Biochemist: How does an antibody grip a patch where aromatic side chains sit beside a glycine-rich tail, which offers little but backbone? That is the problem posed by this target, a ubiquitin Mut7-C domain-containing protein from Clostridiaceae.

The target sequence: MIKVNAKAFAMLSKYIETNKNFEILVEEGSTLRDVLNKLGLPEDEIFTCTINGENATLDDKVKDGDNVGFYPYLGGG

The starting antibody Fv: VH: EVTLKESGPALVKPTQTLTLTCTFSGFSLDDEYNMVGWIRQPPGKALEWLANILVEDVKLYNPSLKNRLTISKDTSKNQVVLTMTNMDPVDTATYYCARIRTNAFDVWGQGTMVTVSS VL: DIQMTQSPSSLSASVGDRVTITCLASEDIRGYLAWYQQKPGKAPKLLIYAADNLESGVPSRFSGSGSGTDYTLTISSLQPEDFATYYCQQMGTPVVTFGGGTKVEIK

Structure prediction before any mutation:
Amino acid sequence: MIKVNAKAFAMLSKYIETNKNFEILVEEGSTLRDVLNKLGLPEDEIFTCTINGENATLDDKVKDGDNVGFYPYLGGG
Amino acid sequence: EVTLKESGPALVKPTQTLTLTCTFSGFSLDDEYNMVGWIRQPPGKALEWLANILVEDVKLYNPSLKNRLTISKDTSKNQVVLTMTNMDPVDTATYYCARIRTNAFDVWGQGTMVTVSS
Amino acid sequence: DIQMTQSPSSLSASVGDRVTITCLASEDIRGYLAWYQQKPGKAPKLLIYAADNLESGVPSRFSGSGSGTDYTLTISSLQPEDFATYYCQQMGTPVVTFGGGTKVEIK
């Protein structure tokens, strides 16, 4: 098990009901998608994501101690 | 009222680094719903996106220019700064900063013309 | 990168004509498409966001439509002040791309 620090921004906060910052335990070899799913965030609302402040995709793997961010589409329609 | 204004040199020599500042008012980059981006337009040509900056200092770059561009912000001064290295005459363009909401550039600066020549 | 193919590159039309401009995306952009008007020497102006939402202050003769990869800007009755270049723009991905532009000339 590895530990990652996750944040979700803007209207994504409605899915988590609590703090913006989360320590998440995932298996070694897990992806950002695995973290997203564990947080209960809908994949189709994700505009971009980051690992340690750098652009990443949902298929990118995370490492122990990584800081990850999930950013939504800001669109209104 | 939301406004943005670009400032920087009008003339740059080839190989020099261009630094442009966008000073804005009427909104904050602490608001998670705002982004600021840079777009350029060579004379008589189409618009080309350069970079966006978001909350938490998240930076997005045009992949074709990624290793030449740096975007940063100073939220306390309501400023965004774009740096572009190794300027070339083909980089001659009008440079715009603009606010992004709704995944569209809803308010634009007036633009600043940058000429790159020896 | 998502490529935006805008057509036509230019057109001439008379006051009162219905004008249609199209943008084709190389991949599905899920309606995250905007249209801009640009007059000579001026910054672009947002007309339409999210494919079909009219920006505040834009005349109702402008409308947007489309989904997936195919998007259209329509000017229902062309006015003399509509002489300009029009651009589409996608932000369905974090890498933003613009169409090549359509120059509209009034006969």

Structural biologist: Every structure and effect here comes from computed predictions of the interface, not from measurement. Numbering runs sequentially along each chain, and residues without a heavy-chain or light-chain label belong to the target.

Biochemist: Take heavy-chain Y33D+L60I with light-chain N53L. The tyrosine rests on target A10 and M11, the leucine on F47, and the asparagine has no steady partner. Is this mutant a poorer binder than the start?

Structural biologist: No, it is predicted to be equivalent, so the start remains the incumbent. The isoleucine keeps F47, while the aspartate only grazes A10 and L74, suggesting the tyrosine contributes little in this arrangement.

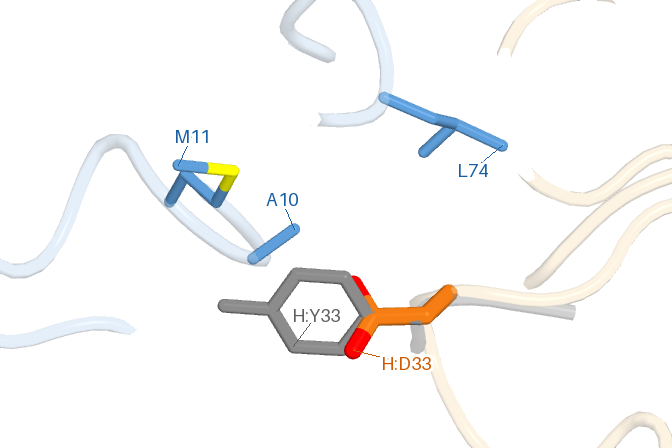
Heavy-chain Y33D, old side chain gray and new orange, with target A10, M11 and L74 in blue. In every panel, a dashed line is a polar contact in that particular model; the text follows the consensus of the predictions, so the two can differ.

Biochemist: In heavy-chain E32W+V55I+K59Q, the original glutamate contacts F9 and hydrogen-bonds to A10's backbone, the valine touches F9 and Y71, and the lysine's backbone bonds to N55. Would this hurt the grip?

Structural biologist: Yes, modelled binding weakens. The isoleucine and glutamine preserve their contacts, but tryptophan settles on A10, M11 and L74 without the hydrogen bond, perhaps displacing heavy-chain Y33, which loses A10 and M11.

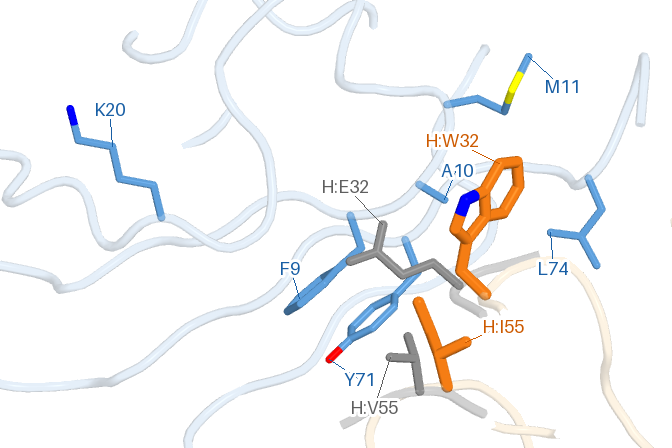
Heavy-chain E32W+V55I with target F9, A10, M11, Y71 and L74.

Biochemist: Heavy-chain L60F+N103Q replaces the leucine on F47 and an asparagine bonded to the backbone of L74 and G75. Would dropping it mean missing a better binder?

Structural biologist: Yes, it is predicted to bind far better and becomes the incumbent. Phenylalanine lies against T48 and N55, while glutamine keeps the L74 bond and adds packing against Y73 and L74. Both larger side chains may fill space better, but their contributions can't be separated.

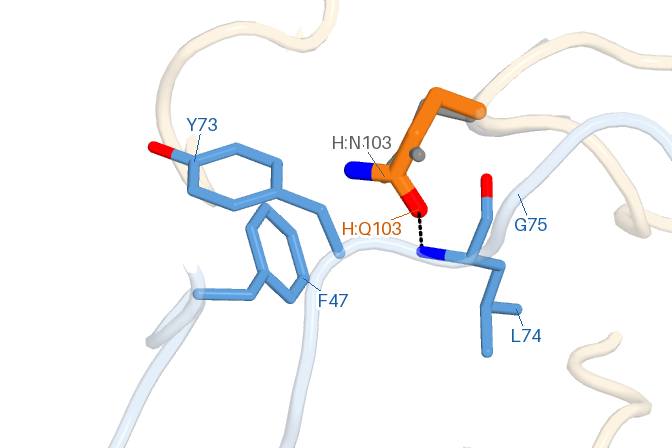
Heavy-chain N103Q with target F47, Y73, L74 and G75.

Biochemist: Light-chain E55Q+G92N changes a glutamate without steady contact and a glycine whose backbone bonds to Y73. How would binding shift?

Structural biologist: It is expected to strengthen, so both mutations carry forward. The glutamine stays off the target. Asparagine retains the backbone bond and adds a side-chain bond to Y73; replacing flexible glycine may also steady the loop.

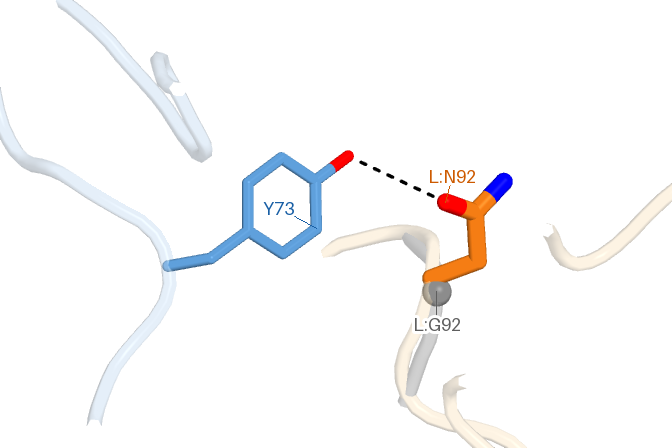
Light-chain G92N with target Y73.

Biochemist: Consider heavy-chain M35L+L54V+R101N. The methionine touches F47 and L74, the leucine meets Y71, and the arginine skims L74 and G75. Is this a poorer binder than the incumbent?

Structural biologist: Yes, far poorer in the prediction. The new leucine keeps L74 but loses F47, while the other two contact much the same residues as before. Methionine's reach may matter, though packing on F9 and G76 also disappears elsewhere.

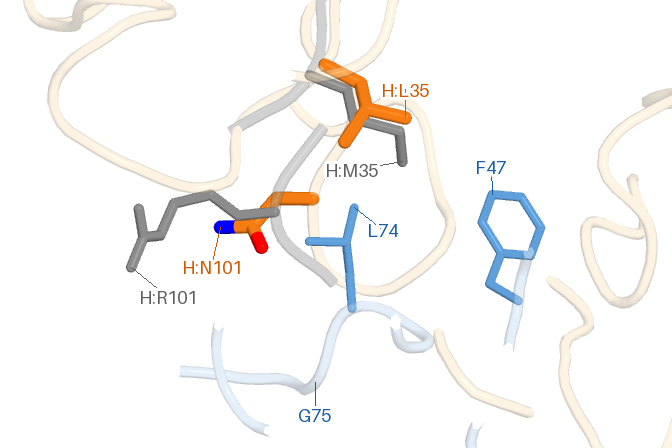
Heavy-chain M35L+R101N with target F47, L74 and G75.

Biochemist: Now heavy-chain Y33I+E56R with light-chain R30K. The tyrosine contacts A10 and M11, the glutamate F9 and Y71, and the arginine bonds to Y73 and D44's backbone. Would the grip suffer?

Structural biologist: Yes, computed binding weakens. Isoleucine and lysine make only glancing contact, and the new arginine sits near target K7. Repulsion between positive charges and the lost hydrogen bonds are both plausible causes.

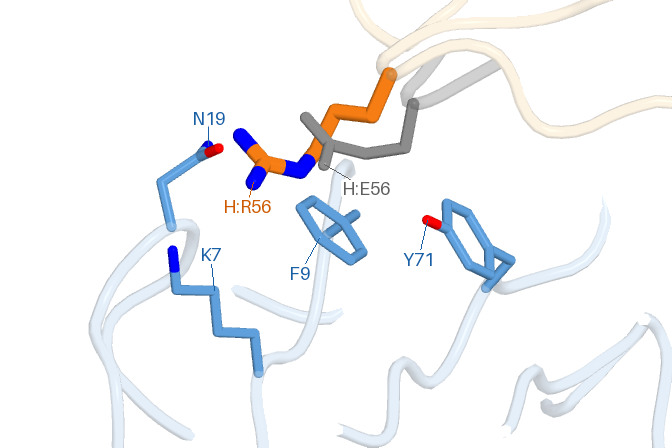
Heavy-chain E56R with target K7, F9 and Y71.

Biochemist: Heavy-chain N34V+I100V with light-chain N92V changes, respectively, an asparagine without steady contact, an isoleucine grazing L74, and the asparagine bonded to Y73. Would I miss a better binder by skipping it?

Structural biologist: Yes, predicted binding improves, making it the incumbent. Heavy-chain V100 packs against L74, heavy-chain V34 brushes it, and light-chain V92 keeps only the backbone bond. Heavy-chain Y33 now lies against Y71 and P72 and bonds to P72's backbone, while heavy-chain E32 lets go of F9 and A10. The gain may come from this rearrangement.

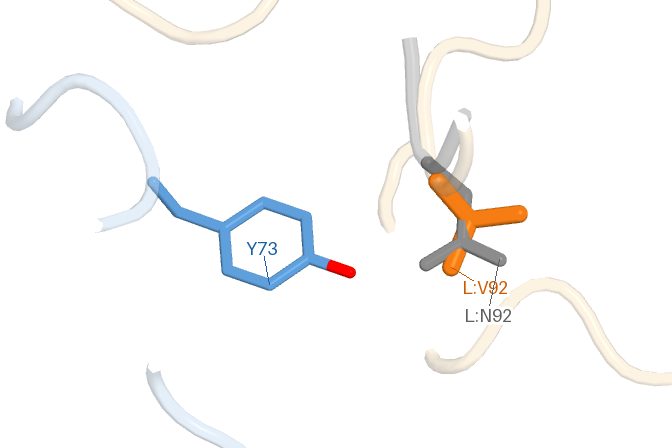
Light-chain N92V with target Y73.

Biochemist: Heavy-chain Q103W with light-chain P94T replaces the glutamine on Y73 and L74 and a proline on F47. How would binding respond?

Structural biologist: It is predicted to weaken greatly. Tryptophan keeps glutamine's contacts and adds F47, which threonine also touches. However, heavy-chain Y33 loses Y71 and P72, so the mutations may disturb the neighbouring fit.

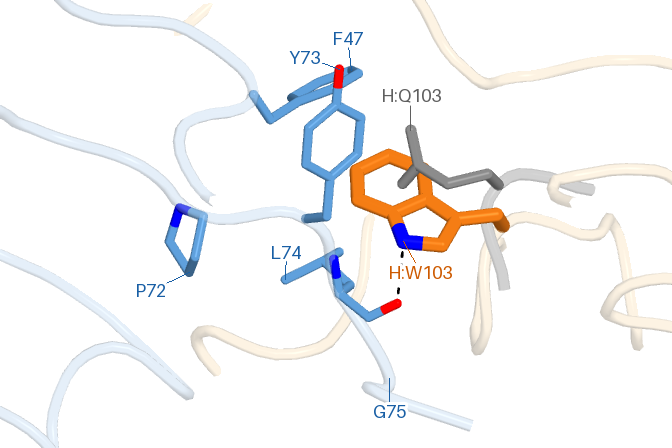
Heavy-chain Q103W with target F47, P72, Y73 and L74.

Biochemist: Heavy-chain Y33V with light-chain R30Y removes the tyrosine spanning A10, Y71, P72 and L74, and the arginine bonded to D44 and Y73. Is this mutant poorer?

Structural biologist: Yes, its modelled binding is far poorer. Valine hardly reaches A10 and L74, and the new tyrosine finds no stable partner. Losing hydrogen bonds at two separate places probably explains the drop.

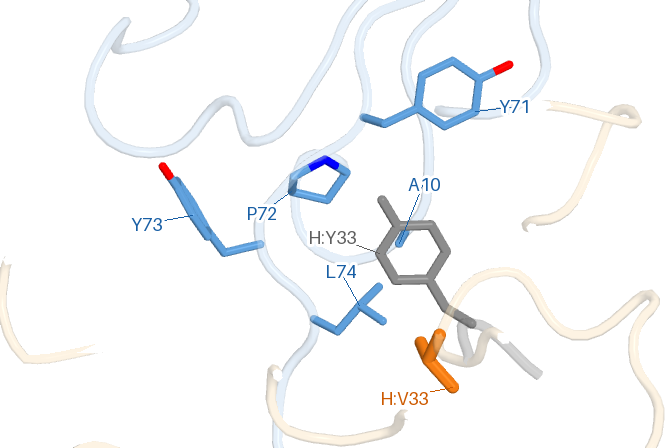
Heavy-chain Y33V with target A10, Y71, P72 and L74.

Biochemist: Light-chain Y32F+P94M alters a tyrosine against Y73 and the proline against F47. Would it loosen the grip?

Structural biologist: Yes, binding is expected to weaken. Both replacements keep those partners, and although heavy-chain V55 loses Y71, the contacts offer no clear explanation.

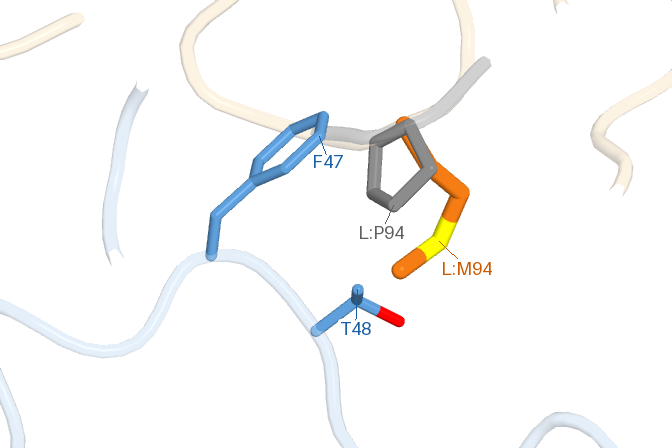
Light-chain P94M with target F47 and T48.

Biochemist: Heavy-chain Q103L with light-chain V92G changes the glutamine bonded to L74's backbone and the valine whose backbone bonds to Y73. Would leaving it out cost me a better binder?

Structural biologist: No, predicted binding falls sharply. Leucine contacts F47, Y73 and L74, but its side chain cannot hydrogen-bond, and glycine loses the Y73 bond. Heavy-chain Y33 also leaves Y71 and P72. Extra hydrophobic contact apparently doesn't make up for these losses.

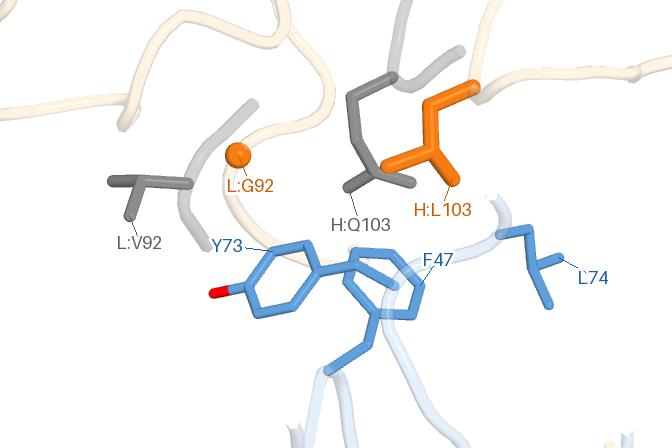
Heavy-chain Q103L and light-chain V92G with target F47, Y73 and L74.

Biochemist: Heavy-chain L54I with light-chain R30I swaps the leucine on Y71 and the arginine holding D44 and Y73. Which way would binding move?

Structural biologist: Downward, according to the prediction. The heavy-chain isoleucine leaves Y71 and just brushes L74, while the light-chain one makes no lasting contact. Altered branching and the missing arginine hydrogen bonds could each contribute.

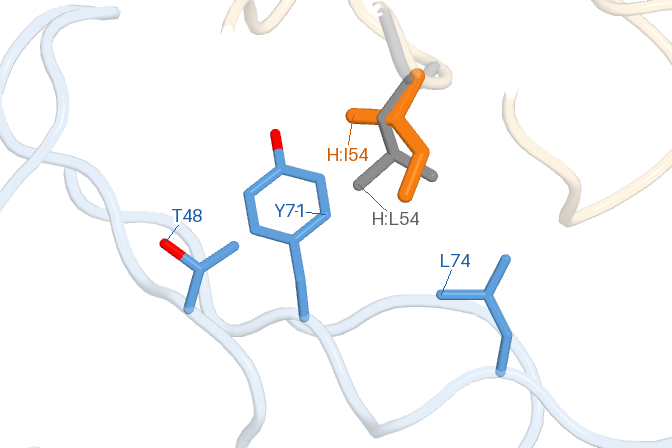
Heavy-chain L54I with target T48, Y71 and L74.

Biochemist: In heavy-chain E56D+K59E, the original glutamate lies along F9 and Y71, and the lysine's backbone bonds to N55. Is the mutant poorer than the incumbent?

Structural biologist: Yes, it is computed to be poorer. Aspartate keeps F9 but trades Y71 packing for a hydrogen bond, and the N55 bond survives. The shorter side chain or the added net negative charge might be responsible.

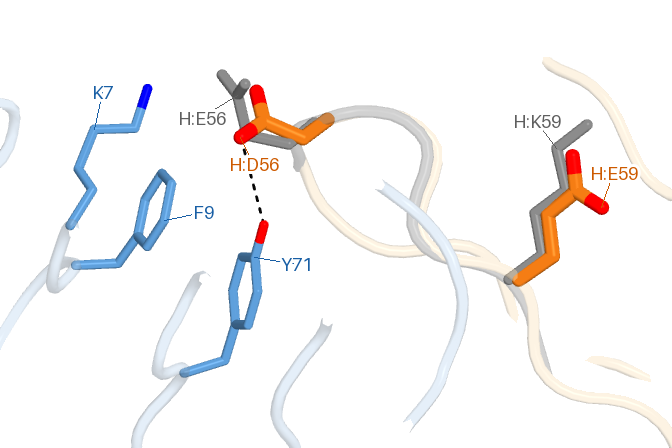
Heavy-chain E56D+K59E with target K7, F9 and Y71.

Biochemist: Take heavy-chain M35L+T102H with light-chain P94W. The methionine bridges F47 and L74, the threonine touches G75 and G76, and the proline meets F47. Would this hurt binding?

Structural biologist: Yes, the predicted loss is large, although histidine gains hydrogen bonds to Y73, L74 and G76, and tryptophan covers F47, T48 and L74. Leucine again misses F47, heavy-chain F60 loses it too, and heavy-chain V55 and E56 leave Y71. The new contacts seem to come at the expense of packing on these rings.

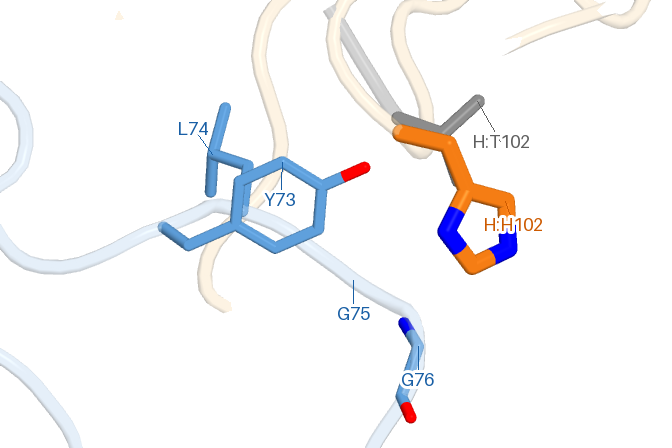
Heavy-chain T102H, with the old binder laid onto the new pose, beside target Y73, L74, G75 and G76.

Biochemist: Heavy-chain Y33P+R101M replaces the tyrosine on A10, Y71, P72 and L74, and an arginine now resting on G77. Would discarding it mean missing a better binder?

Structural biologist: No, modelled binding declines. Proline scarcely reaches L74, and methionine has no steady contact. Losing the tyrosine's ring and its bond to P72 is a likely cause, though the G77 contact may count too.

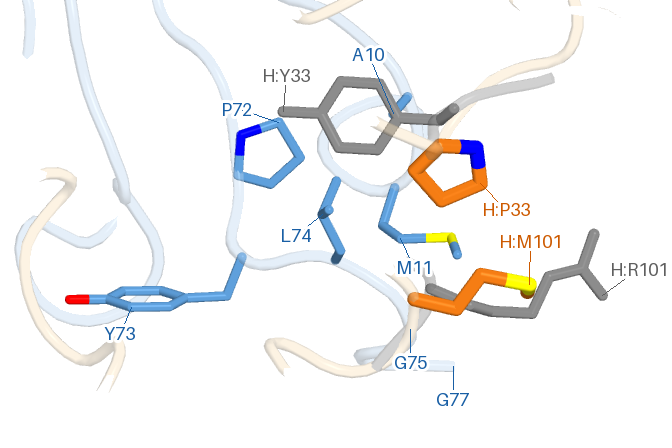
Heavy-chain Y33P+R101M with target A10, P72, L74 and G77.

Biochemist: Which design comes out best overall?

Structural biologist: The one carrying heavy-chain N34V+L60F+I100V+N103Q and light-chain E55Q+G92V. It is predicted to bind far better than the start, with a confidently modelled interface.

Its sequence: VH: EVTLKESGPALVKPTQTLTLTCTFSGFSLDDEYVMVGWIRQPPGKALEWLANILVEDVKFYNPSLKNRLTISKDTSKNQVVLTMTNMDPVDTATYYCARVRTQAFDVWGQGTMVTVSS VL: DIQMTQSPSSLSASVGDRVTITCLASEDIRGYLAWYQQKPGKAPKLLIYAADNLQSGVPSRFSGSGSGTDYTLTISSLQPEDFATYYCQQMVTPVVTFGGGTKVEIK

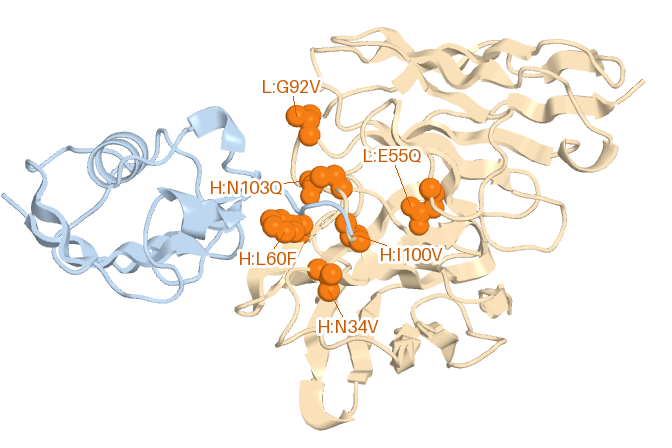
The whole final complex, target pale blue and binder pale orange, with side chains that differ from the start as orange spheres.

Biochemist: So what does this target want from a binder?

Structural biologist: The predictions favor close packing around F47, Y71, Y73 and L74, combined with hydrogen bonds to exposed backbone. Because the mutations come in groups, each positional preference is an inference.

On the heavy chain, they favor glutamine at 103 to both pack and bond, methionine at 35 to span F47 and L74, phenylalanine at 60 on F47 and T48, and small valines at 34 and 100. Heavy-chain L54 and E56 suit Y71, and heavy-chain Y33 appears valuable once it reaches P72. On the light chain, they favor arginine at 30 for D44 and Y73, proline at 94 against F47, and valine or asparagine over glycine at 92, whose backbone bonds to Y73.

They disfavor positive charge beside K7, replacements that give up the bonds to D44, P72 or L74, and bulky rings that gain contacts while their neighbours lose them.